Q: The target is the exosome complex component Csl4 from Thermofilum, or possibly one domain of it. Its sequence is: METPDKKQIVIPGEEIATIEEYSPGKNVFQDTGDGLIKSKKVGRLRLDVKTHVAEVESMKTHKNVLTKNEVVYAVVERFEDPIAVLRIIYSESKKTPIVPSVTGILHVANASNSRVRYLSDVFGYGDIVRAYVVEEGGPPFYLSTRGRQFGVIVAKCPKCMSSMRKRGIVLYCPQCGYKTKNKKISLYYLLK

The starting design is a 63-residue minibinder: ELTEKQQIIRILFKAGLRMMLEKIEEIFVKKYGKGKNSKEFKEVKKKYKKKHKKEMKEFLKEI

How does it sit on the target?

A: All structures and binding effects here are predicted by computation, not measured. The binder has two helices. Helix 1 lays Ile8, Leu12 and Ala15 against a hydrophobic patch formed by the target's Tyr73, Ile89, Tyr90 and Ile128. On helix 2, Glu55 hydrogen-bonds to target Ser162 and Ser163, and Glu62 forms a salt bridge with target Arg165.

Q: Each round edits the baseline, the best binder so far. What does I9E do?

A: Binder Ile9, on helix 1, rests against target Leu190. The edit is strongly disfavored by the calculation and is dropped. The variant has no reliable pose, but a charge probably suits that leucine poorly.

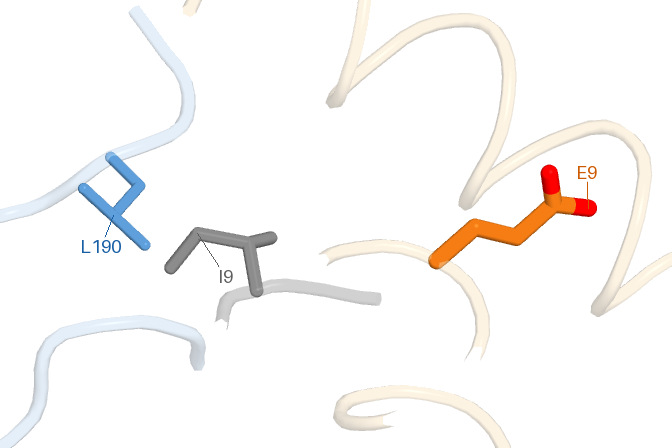
I9E laid onto the earlier pose near target Leu190, with the old side chain gray, the new one orange and target residues blue. Only one of the repeated predictions is pictured each time, with dashes for its possible hydrogen bonds; the text goes by what most predictions agree on, which may be fewer bonds.

Q: What about Q7L+R18M+E55L?

A: Gln7 grazes target Lys7 and Ile9, Arg18 grazes target Pro12, and Glu55 holds the two target serines. This variant is far inferior by the score, so the baseline stays. It cannot be placed with confidence. Leucine's side chain cannot replace Glu55's hydrogen bonds, a plausible cause, though no edit is isolated.

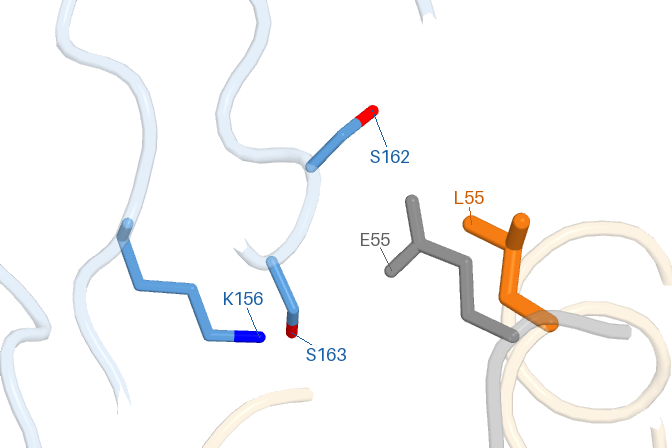
E55L with target Lys156, Ser162 and Ser163.

Q: And M19V+I24L?

A: On helix 1, Met19 lies against target Val75, Glu77 and Arg87, and its backbone hydrogen-bonds to target Tyr125. Ile24 has no lasting contact. The calculation favors the pair, which becomes the baseline. Val19 keeps only target Val75 and Glu77, Leu24 reaches target Met161, and binder Met20 gains target Lys156. A compact valine may fit better, or the leucine's hydrophobic contact may be what helps.

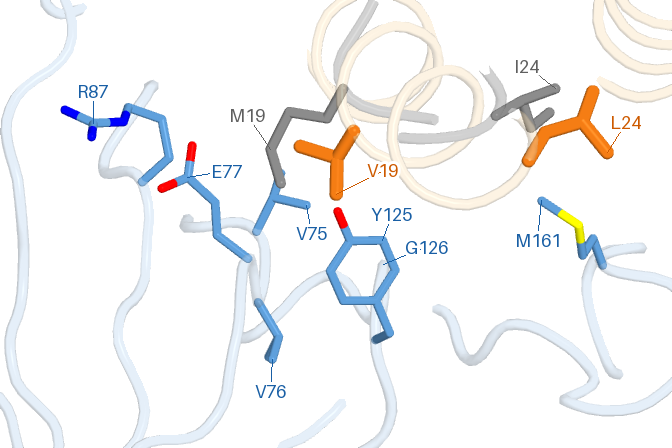
M19V+I24L with target Val75, Glu77, Arg87, Tyr125 and Met161.

Q: How does V19W+M20S+E62Y fare?

A: Val19 touches target Val75 and Glu77, Met20 touches target Gly126, Lys156 and Met161, and Glu62 pairs with target Arg165. The result is inferior by the score and is set aside. Trp19 meets target Val75 and Arg87, Ser20 hardly reaches the target, and Tyr62 has no stable partner. Lost methionine packing and a lost salt bridge could each contribute, as could tryptophan's bulk.

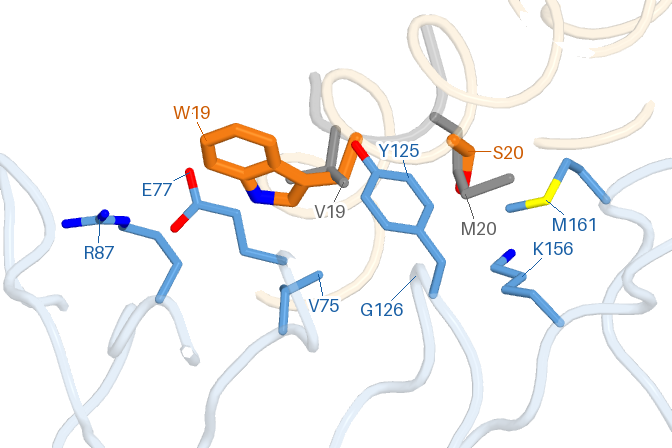
V19W+M20S with target Val75, Glu77, Arg87, Lys156 and Met161.

Q: What happens with E1Q+F13R?

A: Glu1, at the binder's tip, brushes target Asp5 and Lys7, while Phe13 on helix 1 sits against target Val154. The calculation heavily disfavors the pair, and it is dropped. Gln1 makes no steady contact. Arg13 hydrogen-bonds to target Ser163 but lies near target Lys156. Trading hydrophobic packing for repulsion between positive charges is the likely cost, though F13R is not tested alone.

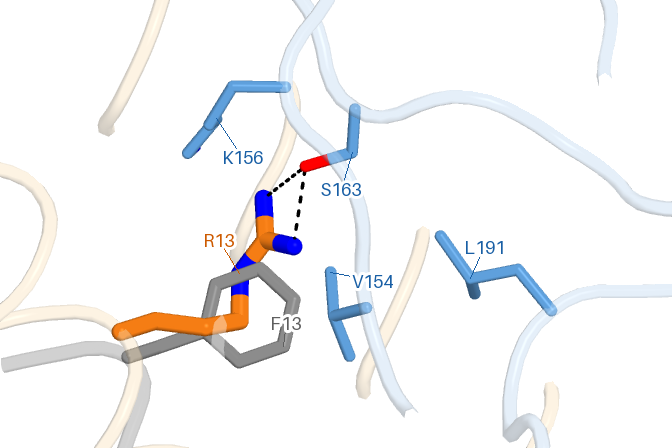
F13R with target Val154, Lys156, Ser163 and Leu191.

Q: What does R10I do?

A: Arg10, on helix 1, hydrogen-bonds to target Gln8 and the backbone of target Ile9, and forms a salt bridge with target Glu14. The variant is superior by the score and is carried forward. Ile10 leans on target Ile9, and binder Ile11 gains target Val42 and Met59. Exposed polar bonds compete with water, so extending the hydrophobic cluster may be worth more here.

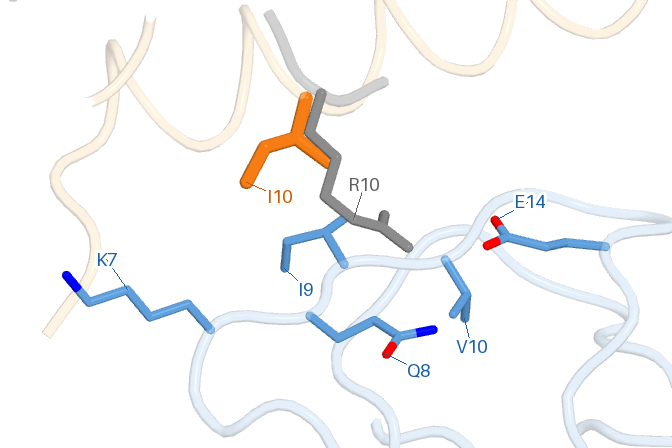
R10I with target Lys7, Gln8, Ile9, Val10 and Glu14.

Q: And G16Q+K23R+K51F?

A: On helix 1, Gly16 scarcely meets target Val75 and Ile128, and Lys23 lies on target Tyr125 and Met161. Lys51, on helix 2, hydrogen-bonds to target Ser162 and the backbone of target Cys160. Favored by the calculation, this set becomes the baseline.

Gln16 hydrogen-bonds to the backbone of target Gly126 and fits against target Ile128 and Lys156. Arg23 keeps the lysine's partners, and Phe51 covers target Ser162 and Gln175. Target Lys156 also gains a hydrogen bond from binder Tyr48 and a salt bridge from binder Glu55. Filling the space beside glycine may help, but the credit cannot be divided among the three edits.

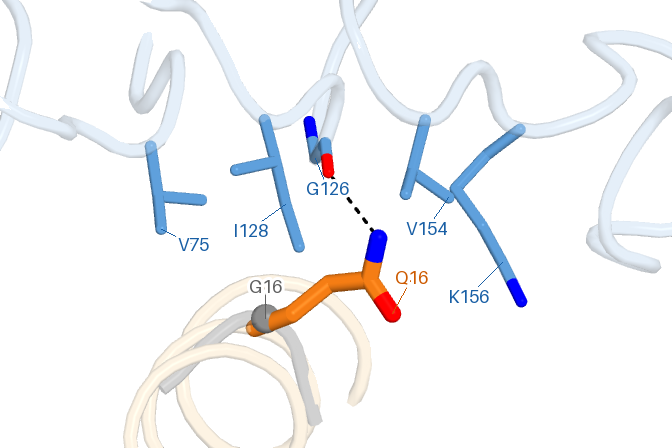
G16Q with target Val75, Gly126, Ile128, Val154 and Lys156.

Q: What about F59Y?

A: Phe59, on helix 2, rests on target Leu190 and Leu191. The variant is about level by the score, so the baseline stays. Tyr59 keeps both contacts and hydrogen-bonds to the backbone of target Leu190. That bond may merely replace one with water.

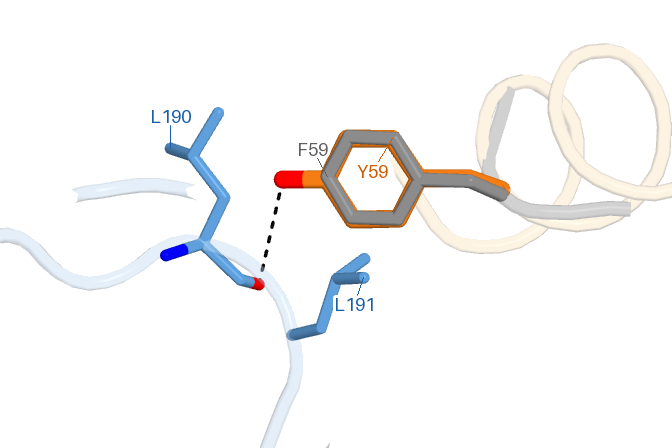
F59Y with target Leu190 and Leu191.

Q: How does Q16Y+R18Y+R23I turn out?

A: Gln16 bonds to the backbone of target Gly126. Arg18 now touches target Ile11 and bonds to the backbone of target Pro12, and Arg23 lies on target Tyr125 and Met161. The calculation disfavors the set, which is not kept. Tyr16 preserves the glutamine's contacts and adds target Val75, but Tyr18 loses hold, Ile23 moves to target Glu77, and the pose shifts. Losing the arginines' contacts may be responsible, or the larger ring at 16 may displace the helix.

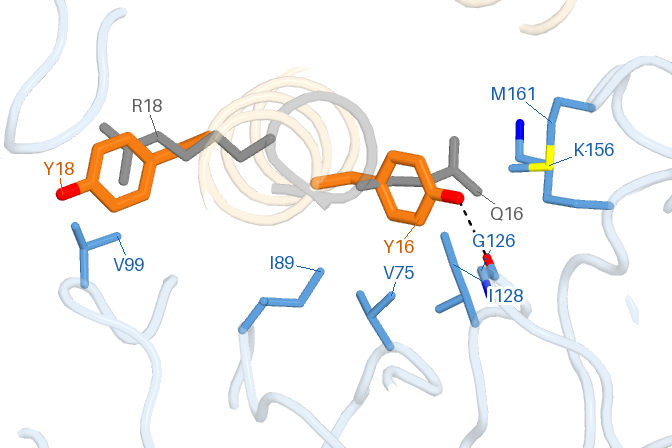
Q16Y+R18Y with target Val75, Gly126, Ile128 and Lys156.

Q: And K34L+I63V?

A: Both are loop residues without a lasting target contact. The calculation shows no real preference, and the baseline stands. The replacements also stay clear of the target, which probably explains the tie.

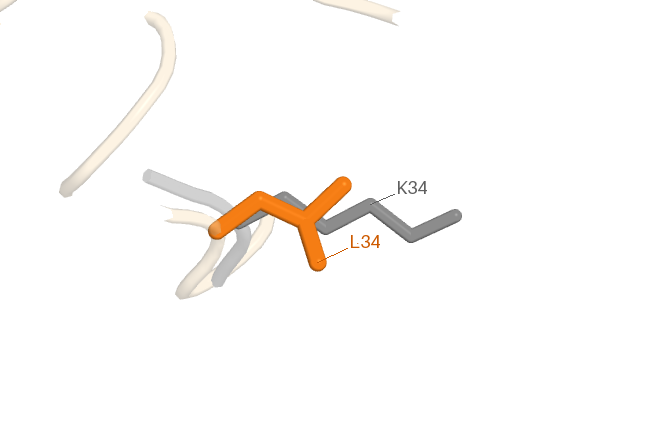
K34L, with no target residue close enough to draw.

Q: What does Y32F do?

A: Tyr32, on helix 1, has no steady target partner. The score hardly moves, so the edit is left out. Phe32 has no partner either, suggesting that the hydroxyl matters little to the interface.

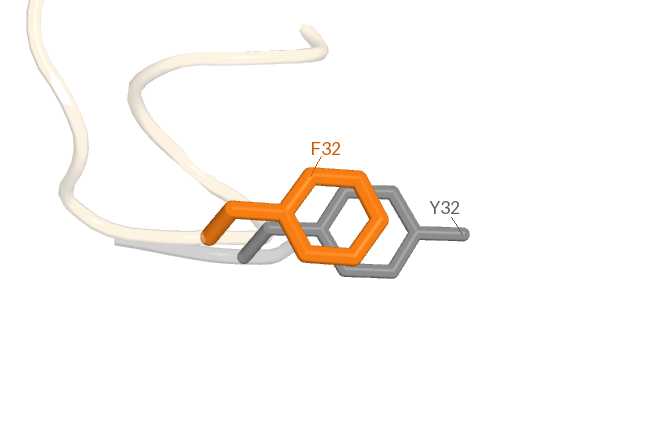
Y32F, with no target residue within drawing range.

Q: What about I9F?

A: In this baseline, binder Ile9 only skims target Leu190. The two designs are comparable by the score, and isoleucine stays. Phe9 settles against that leucine, while binder Phe13 loses target Ile128 and Val154, so gains and losses may cancel.

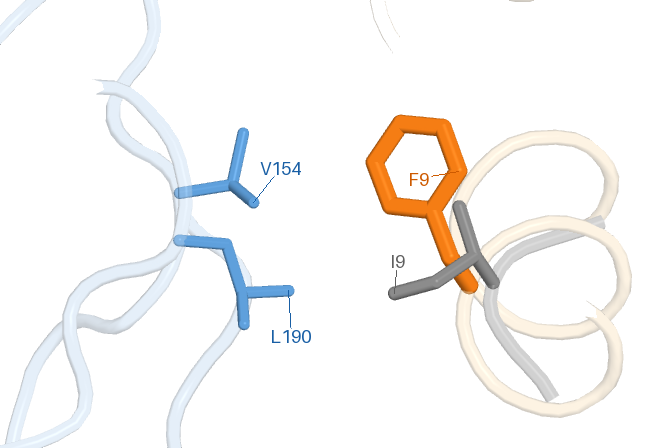
I9F with target Val154 and Leu190.

Q: How does K49E+F59Y fare?

A: Lys49, on helix 2, pairs with target Glu15 in the starting design but has no steady contact now. Phe59 rests on target Leu190 and Leu191. The pair is neither favored nor disfavored, and is not adopted. Glu49 finds no partner, and Tyr59 again adds its bond to the target backbone, apparently to little effect.

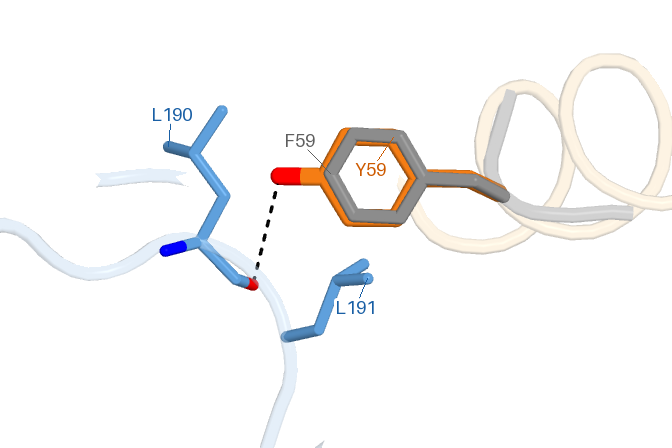
F59Y beside target Leu190 and Leu191.

Q: And Q7K?

A: Gln7, early in helix 1, lies against target Ile9. The result is roughly even by the score, leaving the baseline in place. The new lysine keeps that contact but approaches target Arg44. Its flexibility and the surrounding water may soften the repulsion.

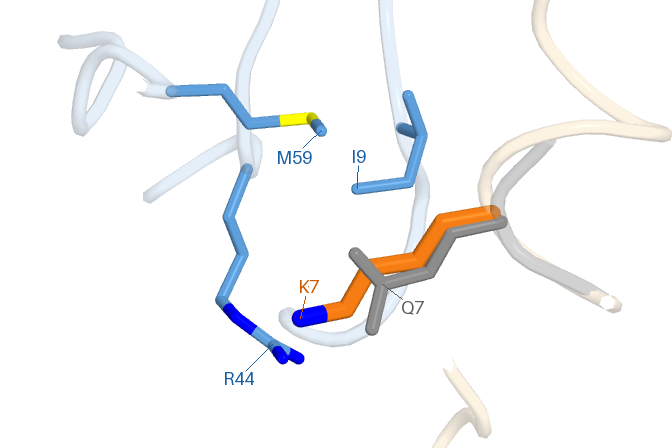
Q7K with target Ile9, Arg44 and Met59.

Q: What happens with M56Q?

A: Met56, on helix 2, makes no lasting target contact. The calculation rates the designs about alike, so methionine stays. Gln56 makes none either. Binder Arg23 loses target Met161, a change the contacts at 56 do not explain.

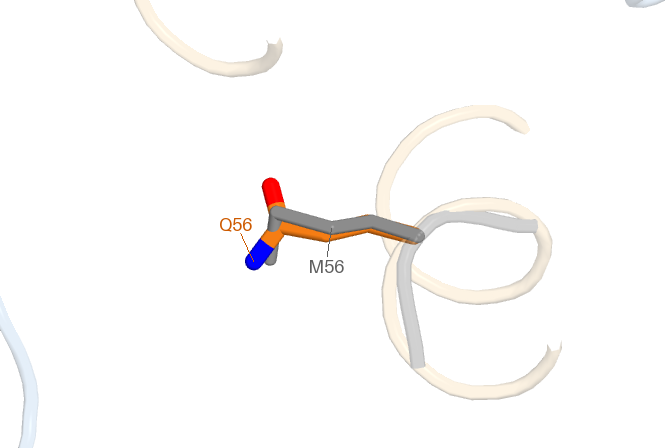
M56Q, with no target residue near enough to show.

Q: What about V29L+E58K?

A: Neither Val29 on helix 1 nor Glu58 on helix 2 steadily touches the target. The score is essentially unchanged, and the pair is not kept. Leu29 stays off the interface, while Lys58 comes near target Arg165, perhaps too exposed for the like charges to cost much.

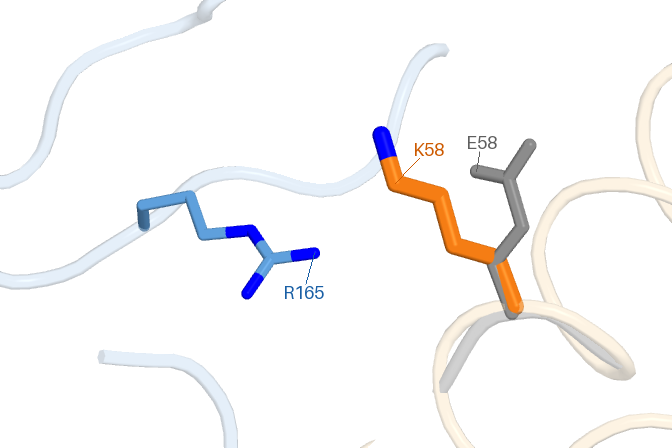
E58K with target Arg165.

Q: Which design is best overall?

A: The one carrying R10I+G16Q+M19V+K23R+I24L+K51F. It is far superior to the start by the score, and its interface is predicted with confidence. Its sequence is: ELTEKQQIIIILFKAQLRVMLERLEEIFVKKYGKGKNSKEFKEVKKKYKKFHKKEMKEFLKEI

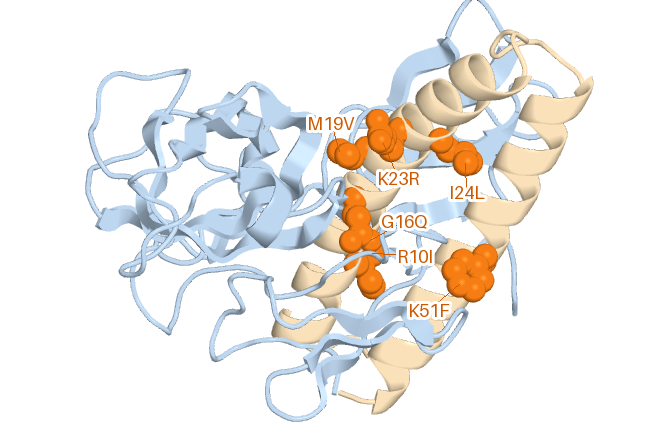
The whole final complex, with the target pale blue, the binder pale orange and side chains that differ from the start as orange spheres.

Q: What does this target want from a binder?

A: The predictions favor a hydrophobic face on helix 1. Binder Ile8, Leu12, Phe13 and Ala15 cover target Tyr73, Ile89, Tyr90, Ile128 and Val154, while binder Ile10 and Ile11 gather around target Ile9. Further along, they favor a compact Val19, with Met20, Arg23 and Leu24 around target Met161, and an aromatic Phe51 on helix 2. Those choices rest on combined edits.

They also favor polar side chains with specific partners: binder Gln16 and Arg18 at the target backbone, binder Tyr48 and Glu55 at target Lys156, Glu55 also at the target serines, and binder Glu62 at target Arg165. Binder position 59 accepts phenylalanine or tyrosine, and position 9 isoleucine or phenylalanine. Edits confined to positions off the interface change little.

The predictions argue against glutamate at binder position 9 and, on the less direct evidence of combined edits, against arginine at 13 or giving up the contacts of Arg18, Met20, Arg23, Glu55 and Glu62.